Q: The target is a NUDIX domain-containing protein from Phyllobacteriaceae: MANAPIPAVSVVLRKGDAFLLVKRGRAPNLGLWAFPGGKVEAGESLEDAVRRELLEETGLSATDYRLLRMIPLVGDWGSFHLHVFSAVANGANPTAGDDAAEVGWFAVDAMEDLPATPSTIEVAREILGQGVSLTRHDTPAGCPS

The starting minibinder is: PRRFSGYVEFAQRDPAAHAAFEEADRLYDAGDIEGVRRVFRRGIRETENRQLRRVYKRLLEEV

Folding the sequences together gives this model.
């Protein structure tokens, strides 16, 4: 019998061409840099969970939450549905919280020198338009509205 | 619970990383810390992924 995937959330905040990342202080991804986020708790909506995680991990709040995508994570350890949001931070001075070892703003080039999750790098590049090599041509021109 | 299995995104994308984390878990559970270190050193030498190489380096420092 297949278990239902565990819902999780993360949030992309930008300051110019830099992204807010946290260094995970516990498993999964212990010691990796990733967007702020975590598991959805019982009785929480996705947005409530992501607001809580952002505040707990960074001390920041944000507005204009928008769901960007869901990334399924499946392996021997179980399965998660990671719901990635974007939002607009109401400040730029984060403070690392209980579950994060460190927090900071990183440009994509600096992120490549971090032990970061692959999806963190990929999402950041996609948002900045650095995914021009994802097909044999840039963005396919045959998708008119 | 496995100590190194939580690096899911690397394991999903890279069979060598998946095998390395599983081997490291087995060796760690057996108390063979030198074996764990050997696995991570091999990963550092062999991976072409900059983020994964840094993960292996950090894990090597912690064991």
């Amino acid at each position: 019998m297949a278990n239902a995937p565990i819902p999780a959330v993360s949030v992309v905040l930008r300051k110019g061409d830099a992204f807010l990342l946290v260094k995970r202080g516990r498993a999964p991804n212990l010691g990796l840099w990733a967007f702020p986020g975590g598991k959805v708790e019982a009785g929480e909506s996705l947005e409530d969970a992501v607001r809580r995680e952002l505040l707990e991990e960074t001390g920041l709040s944000a507005t204009d939450y928008r769901l960007l995508r869901m990334i399924p994570l499946v392996g021997d350890w179980g399965s998660f549905h990671l719901h990635v949001f974007s939002a607009v931070a109401n400040g730029a001075n984060p403070t690392a919280g209980d579950d994060a070892a460190e927090v900071g703003w990183f440009a994509v080039d600096a992120m490549e020198d971090l032990p970061a999750t692959p999806s963190t790098i990929e999402v950041a590049r996609e948002i900045l338009g650095q995914g021009v090599s994802l097909t044999r041509h840039d963005t396919p021109a045959g998708c008119p509205s | 619970p496995r100590r190194f299995s939580g690096y899911v995104e690397f394991a999903q994308r890279d069979p060598a990383a998946h095998a390395a984390f599983e081997e490291a878990d087995r060796l760690y559970d057996a108390g063979d810390i030198e074996g764990v270190r050997r696995v991570f050193r091999r990963g550092i030498r062999e991976t072409e992924n900059r983020q994964l190489r840094r993960v292996y380096k950090r894990l090597l420092e912690e064991v």

How does it sit?

A: Structures and binding outcomes here are all predicted from modelled interfaces, not measured. The binder's G6 and Y7, in a loop, hydrogen-bond to the target's backbone at N29 and L30. Its first helix lies against target L32, L73, W77 and P118, and its fourth runs along target E112 to P115.

Q: Is Y to M at position 7, with V to I at position 8, an upgrade?

A: No, a large predicted downgrade. Y7 rests against the target's N29 and L32 and hydrogen-bonds to the L30 backbone, while V8 meets W77. Methionine lacks tyrosine's ring and hydroxyl, which may matter, but the mutant cannot be placed reliably and either mutation could be responsible.

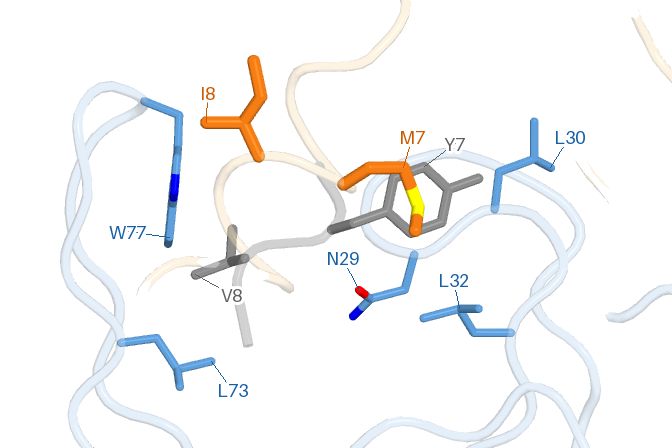
Y7M and V8I overlaid on the reference pose near target N29, L30, L32 and W77, with old side chains gray, new ones orange and target residues blue. The close-ups each come from a single predicted structure, whose polar contacts are dashed; the text counts only contacts that most of the models share.

Q: Does binding get worse or better with R to E at position 13 and R to K at position 54?

A: Much worse, the prediction says. R13 in the first helix forms a salt bridge with target E122, and R54 in the fourth with D113. Glutamate would repel E122, a plausible cause, though the mutations come together and the pose is uncertain.

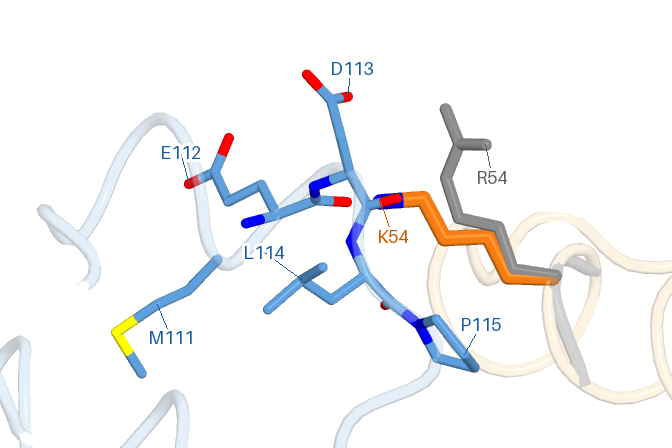
R54K overlaid on the reference pose near target D113, L114 and P115.

Q: How do Q to N at position 51 and V to I at position 55 affect recognition?

A: Predicted recognition suffers badly. Q51 hydrogen-bonds to the target's E112 backbone and touches I121, while V55 only grazes L32 and P115. The shorter asparagine may fall short, but with no dependable pose, neither mutation can be singled out.

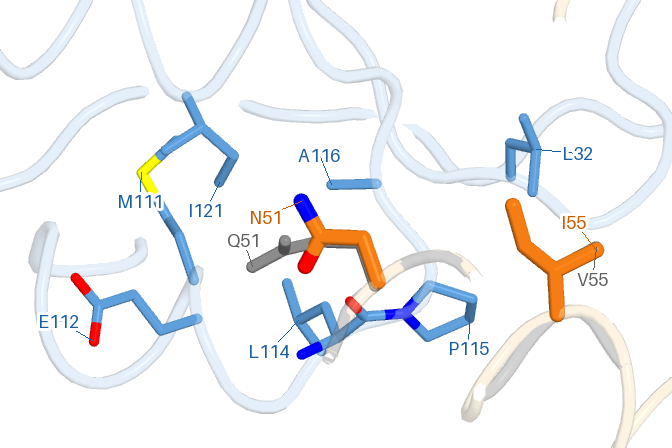
Q51N and V55I overlaid on the reference pose near target L32, E112, P115 and I121.

Q: Is E to R at position 22 an upgrade?

A: No, a steep downgrade in the model. E22, in the second helix, sits near the like-charged target D76, so arginine looks attractive. Yet no trustworthy pose emerges, and the contacts don't explain why.

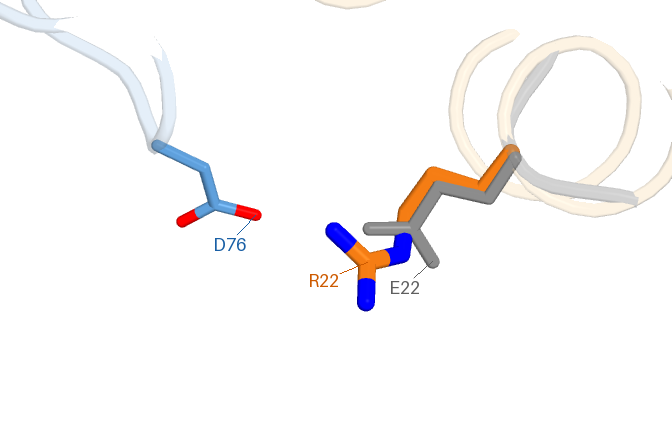
E22R overlaid on the reference pose near target D76.

Q: Is binding worse or better with F to L at position 10 and Q to R at position 51?

A: Worse, by prediction. The mutant gives up F10's ring against target L32 and P118, and the Q51 amide beside E112. Its placement is unreliable, so any replacement contacts are unknown.

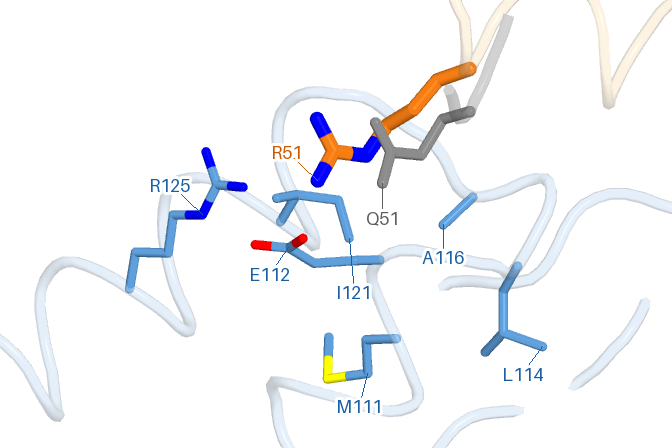
Q51R near target E112, I121 and R125.

Q: What happens to recognition with V to T at position 55 and R to L at position 58?

A: It is expected to suffer. Threonine brings a hydroxyl near the target's nonpolar L32 and P115, and leucine shortens the side chain that reaches G31. Either could hurt, and the pose is too uncertain to say.

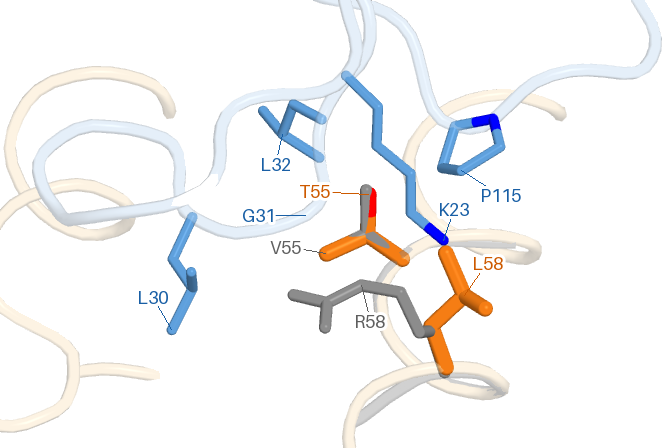
V55T and R58L overlaid on the reference pose near target G31, L32 and P115.

Q: Is F to L at position 10 an upgrade by itself?

A: No, a predicted downgrade. There is again no firm pose, but leucine probably covers target L32 and P118 less well than the broad aromatic ring.

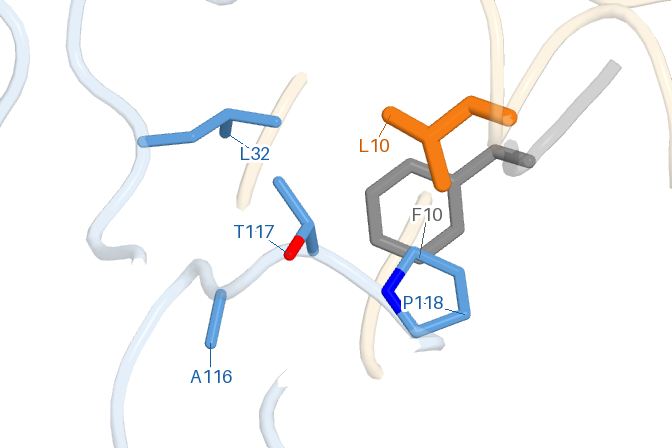
F10L near target L32 and P118.

Q: Does binding get worse or better with G to Q at position 6?

A: Much better, in the prediction. Glycine offers only a backbone hydrogen bond to target N29. Glutamine keeps it, settles against A27, P28 and W77, and adds side-chain hydrogen bonds to the N29 and L30 backbone, probably fastening the two loops together. This mutant becomes the reference.

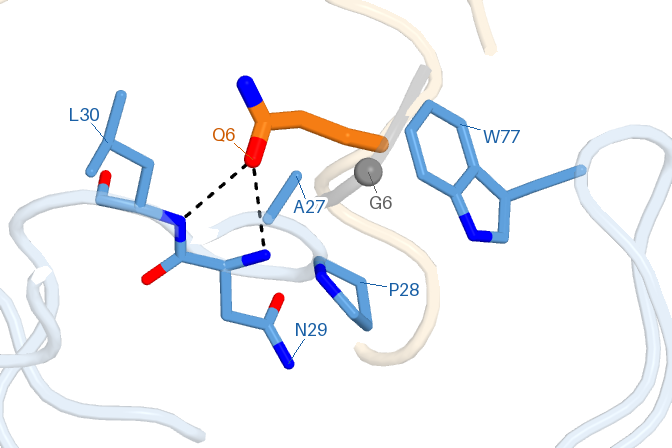
G6Q near target A27, P28, N29, L30 and W77.

Q: What does R to M at position 58 do for recognition?

A: Predicted recognition improves. In the reference, R58 touches target G31 and hydrogen-bonds to the L30 backbone. Methionine gives up that bond but extends its contact to L32 and P115, a greasy patch that seems to suit a flexible nonpolar chain. The binder's R2 also gains a backbone hydrogen bond with target W77. M58 joins Q6 in the reference.

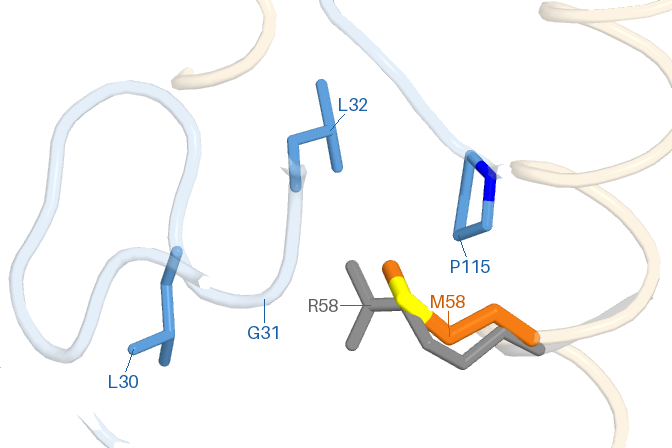
R58M near target G31, L32 and P115.

Q: Is R to N at position 50, with V to F at position 55, an upgrade?

A: No, a large computed downgrade. R50's salt bridges to target E112 and D113 vanish, and asparagine makes no lasting contact. F55 meets L32 and P115 as valine does, but the binder's R54 loses P115 and M58 loses L32. Lost charge pairing, crowding or both could be the cause.

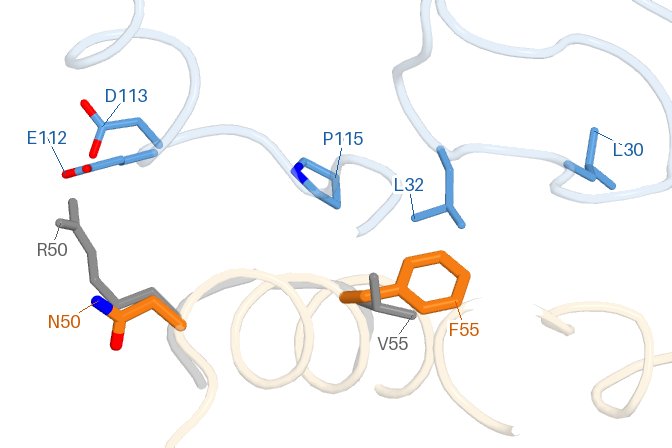
R50N and V55F near target L32, E112, D113 and P115.

Q: Is binding worse or better with A to L at position 24?

A: Far worse, as modelled. Neither residue at this second-helix position makes steady contact with the target, yet the binder's Q6 loses A27 and its backbone-to-backbone bond with N29, and R2 loses its bond to W77. The effect looks indirect, and its cause is unclear.

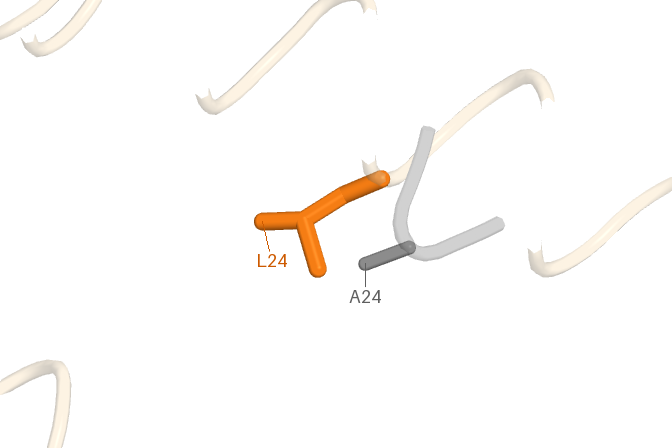
A24L, with no target residue close enough to be drawn.

Q: How does E to R at position 22 affect recognition on the current reference?

A: It looks essentially the same in the prediction. Arginine removes the like-charge pairing with target D76 but only brushes it, and the binder's E9 loses its packing against S119. The earlier large loss doesn't recur, so the effect seems to depend on the rest of the binder.

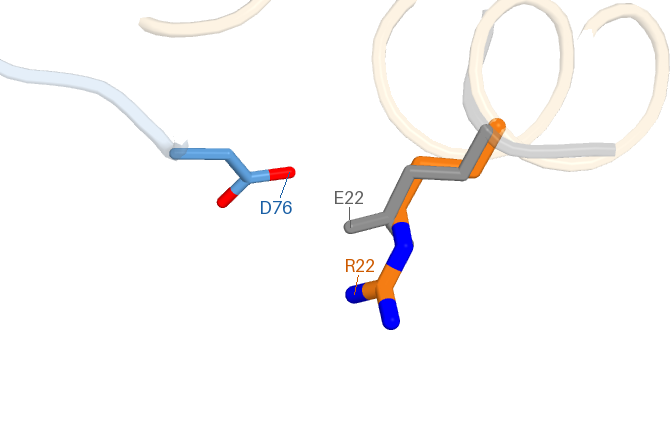
E22R near target D76.

Q: Is S to A at position 5 an upgrade?

A: No, more of a predicted sidegrade. Both residues merely skim target D76 and W77 from the binder's loop, so the hydroxyl apparently adds little.

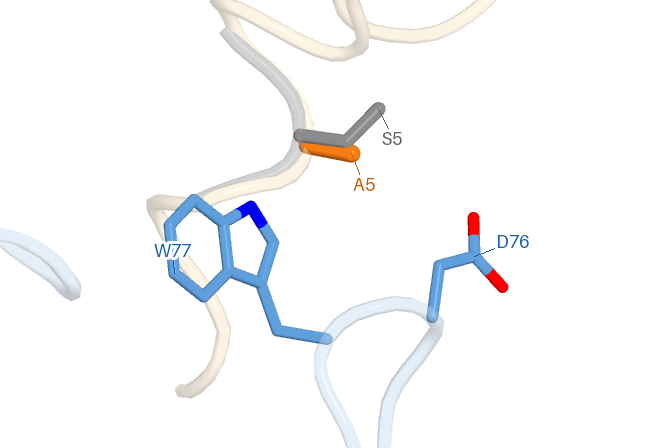
S5A near target D76 and W77.

Q: Does binding get worse or better with F to L at position 10 and V to E at position 55?

A: Much worse, the model suggests, and no reliable pose is found. L10 is unfavorable alone in the starting design, and glutamate puts a charge where V55 now nestles against target L32 and P115. Both may contribute.

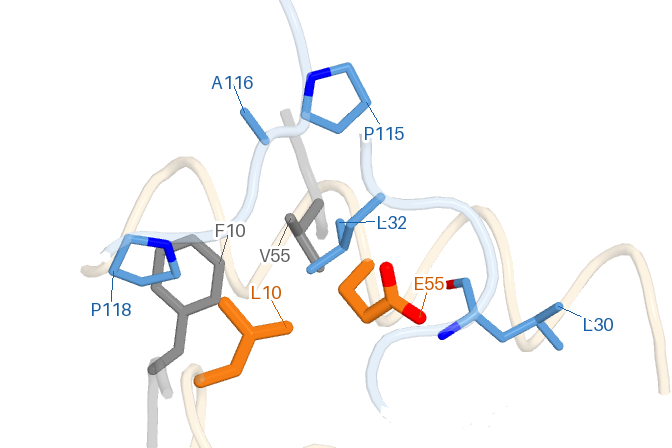
F10L and V55E near target L32, P115 and P118.

Q: What is the effect of Q to Y at position 6 on recognition?

A: It is predicted to suffer. Tyrosine keeps the contacts with target A27, P28 and W77 and the backbone bond to N29, but lacks glutamine's side-chain bonds to N29 and L30. The binder's Y7 and V8 gain contacts, while R2 loses its W77 bond. The amide seems to supply something bulk cannot.

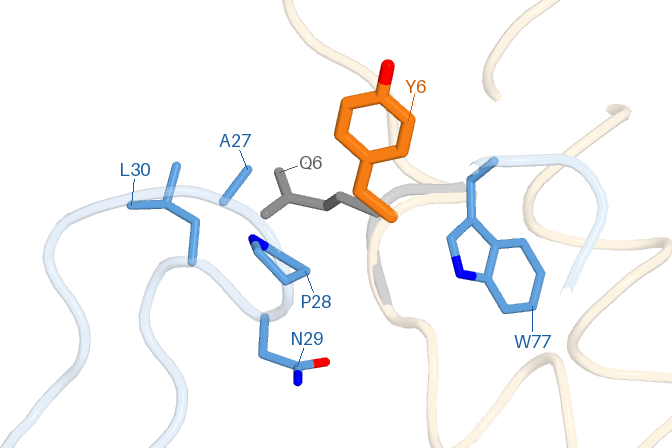
Q6Y near target A27, P28, N29, L30 and W77.

Q: Is A to L at position 24, with R to L at position 54, an upgrade?

A: Yes, a predicted upgrade. L54 gives up arginine's salt bridge and hydrogen bond with target D113 but still lies against D113, L114 and P115. L24 has no steady target contact, and R2's bond to W77 goes. Since L24 alone does badly, the gain points to L54, perhaps through a better nonpolar fit, though L54 is never tried alone. Both enter the reference.

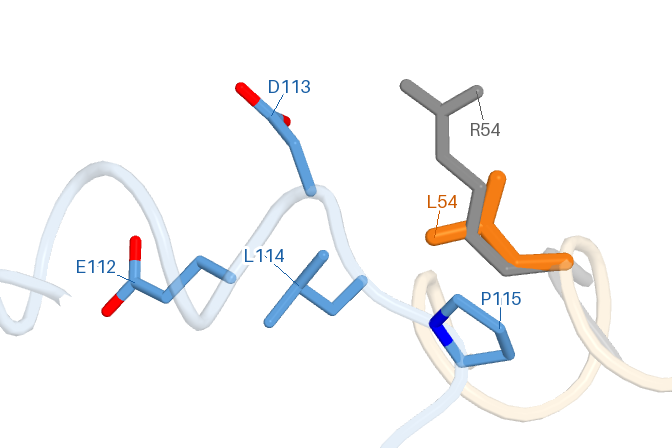
R54L near target D113, L114 and P115.

Q: Is binding worse or better with A to V at position 11?

A: Most likely neither, going by the prediction. A11 in the first helix touches target W77. Valine loses that contact and the binder's F10 loses L32, at no clear cost, which the contacts don't explain. Alanine stays.

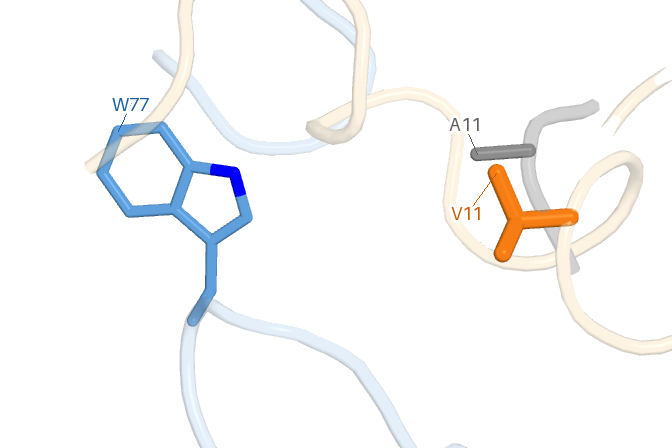
A11V near target W77.

Q: Which design is best overall?

A: The one carrying Q6, L24, L54 and M58, with a confidently modelled interface and far better predicted binding than the start: PRRFSQYVEFAQRDPAAHAAFEELDRLYDAGDIEGVRRVFRRGIRETENRQLRLVYKMLLEEV

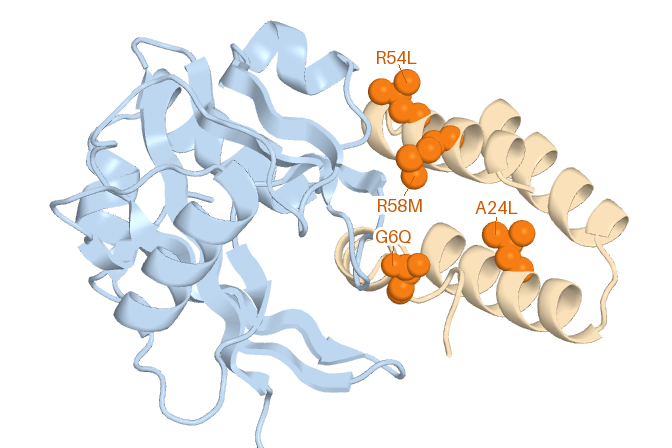
The final complex, with the target pale blue, the binder pale orange and side chains that differ from the start as orange spheres.

Q: What does this target want from a binder?

A: The predictions favor glutamine at binder position 6, bonding to the target's N29 and L30 backbone, and phenylalanine at 10 against L32 and P118. Along the fourth helix they favor nonpolar L54, V55 and M58 around target P115.

The best design also keeps Y7 beside target L30, V8 against W77, E9 bonded to S119, Q51 bonded to E112, and R13 and R50 paired with E122 and D113, though none of these is tested alone. Binder positions 5 and 11 tolerate the small swaps tried, and charge reversal at 22 brings no gain.

The predictions argue against glycine or tyrosine at 6, leucine at 10, and leucine at 24 without L54. More tentatively, since the evidence comes from paired mutations, they discourage an acid at 13, losing arginine at 50, and bulky or polar side chains at 55.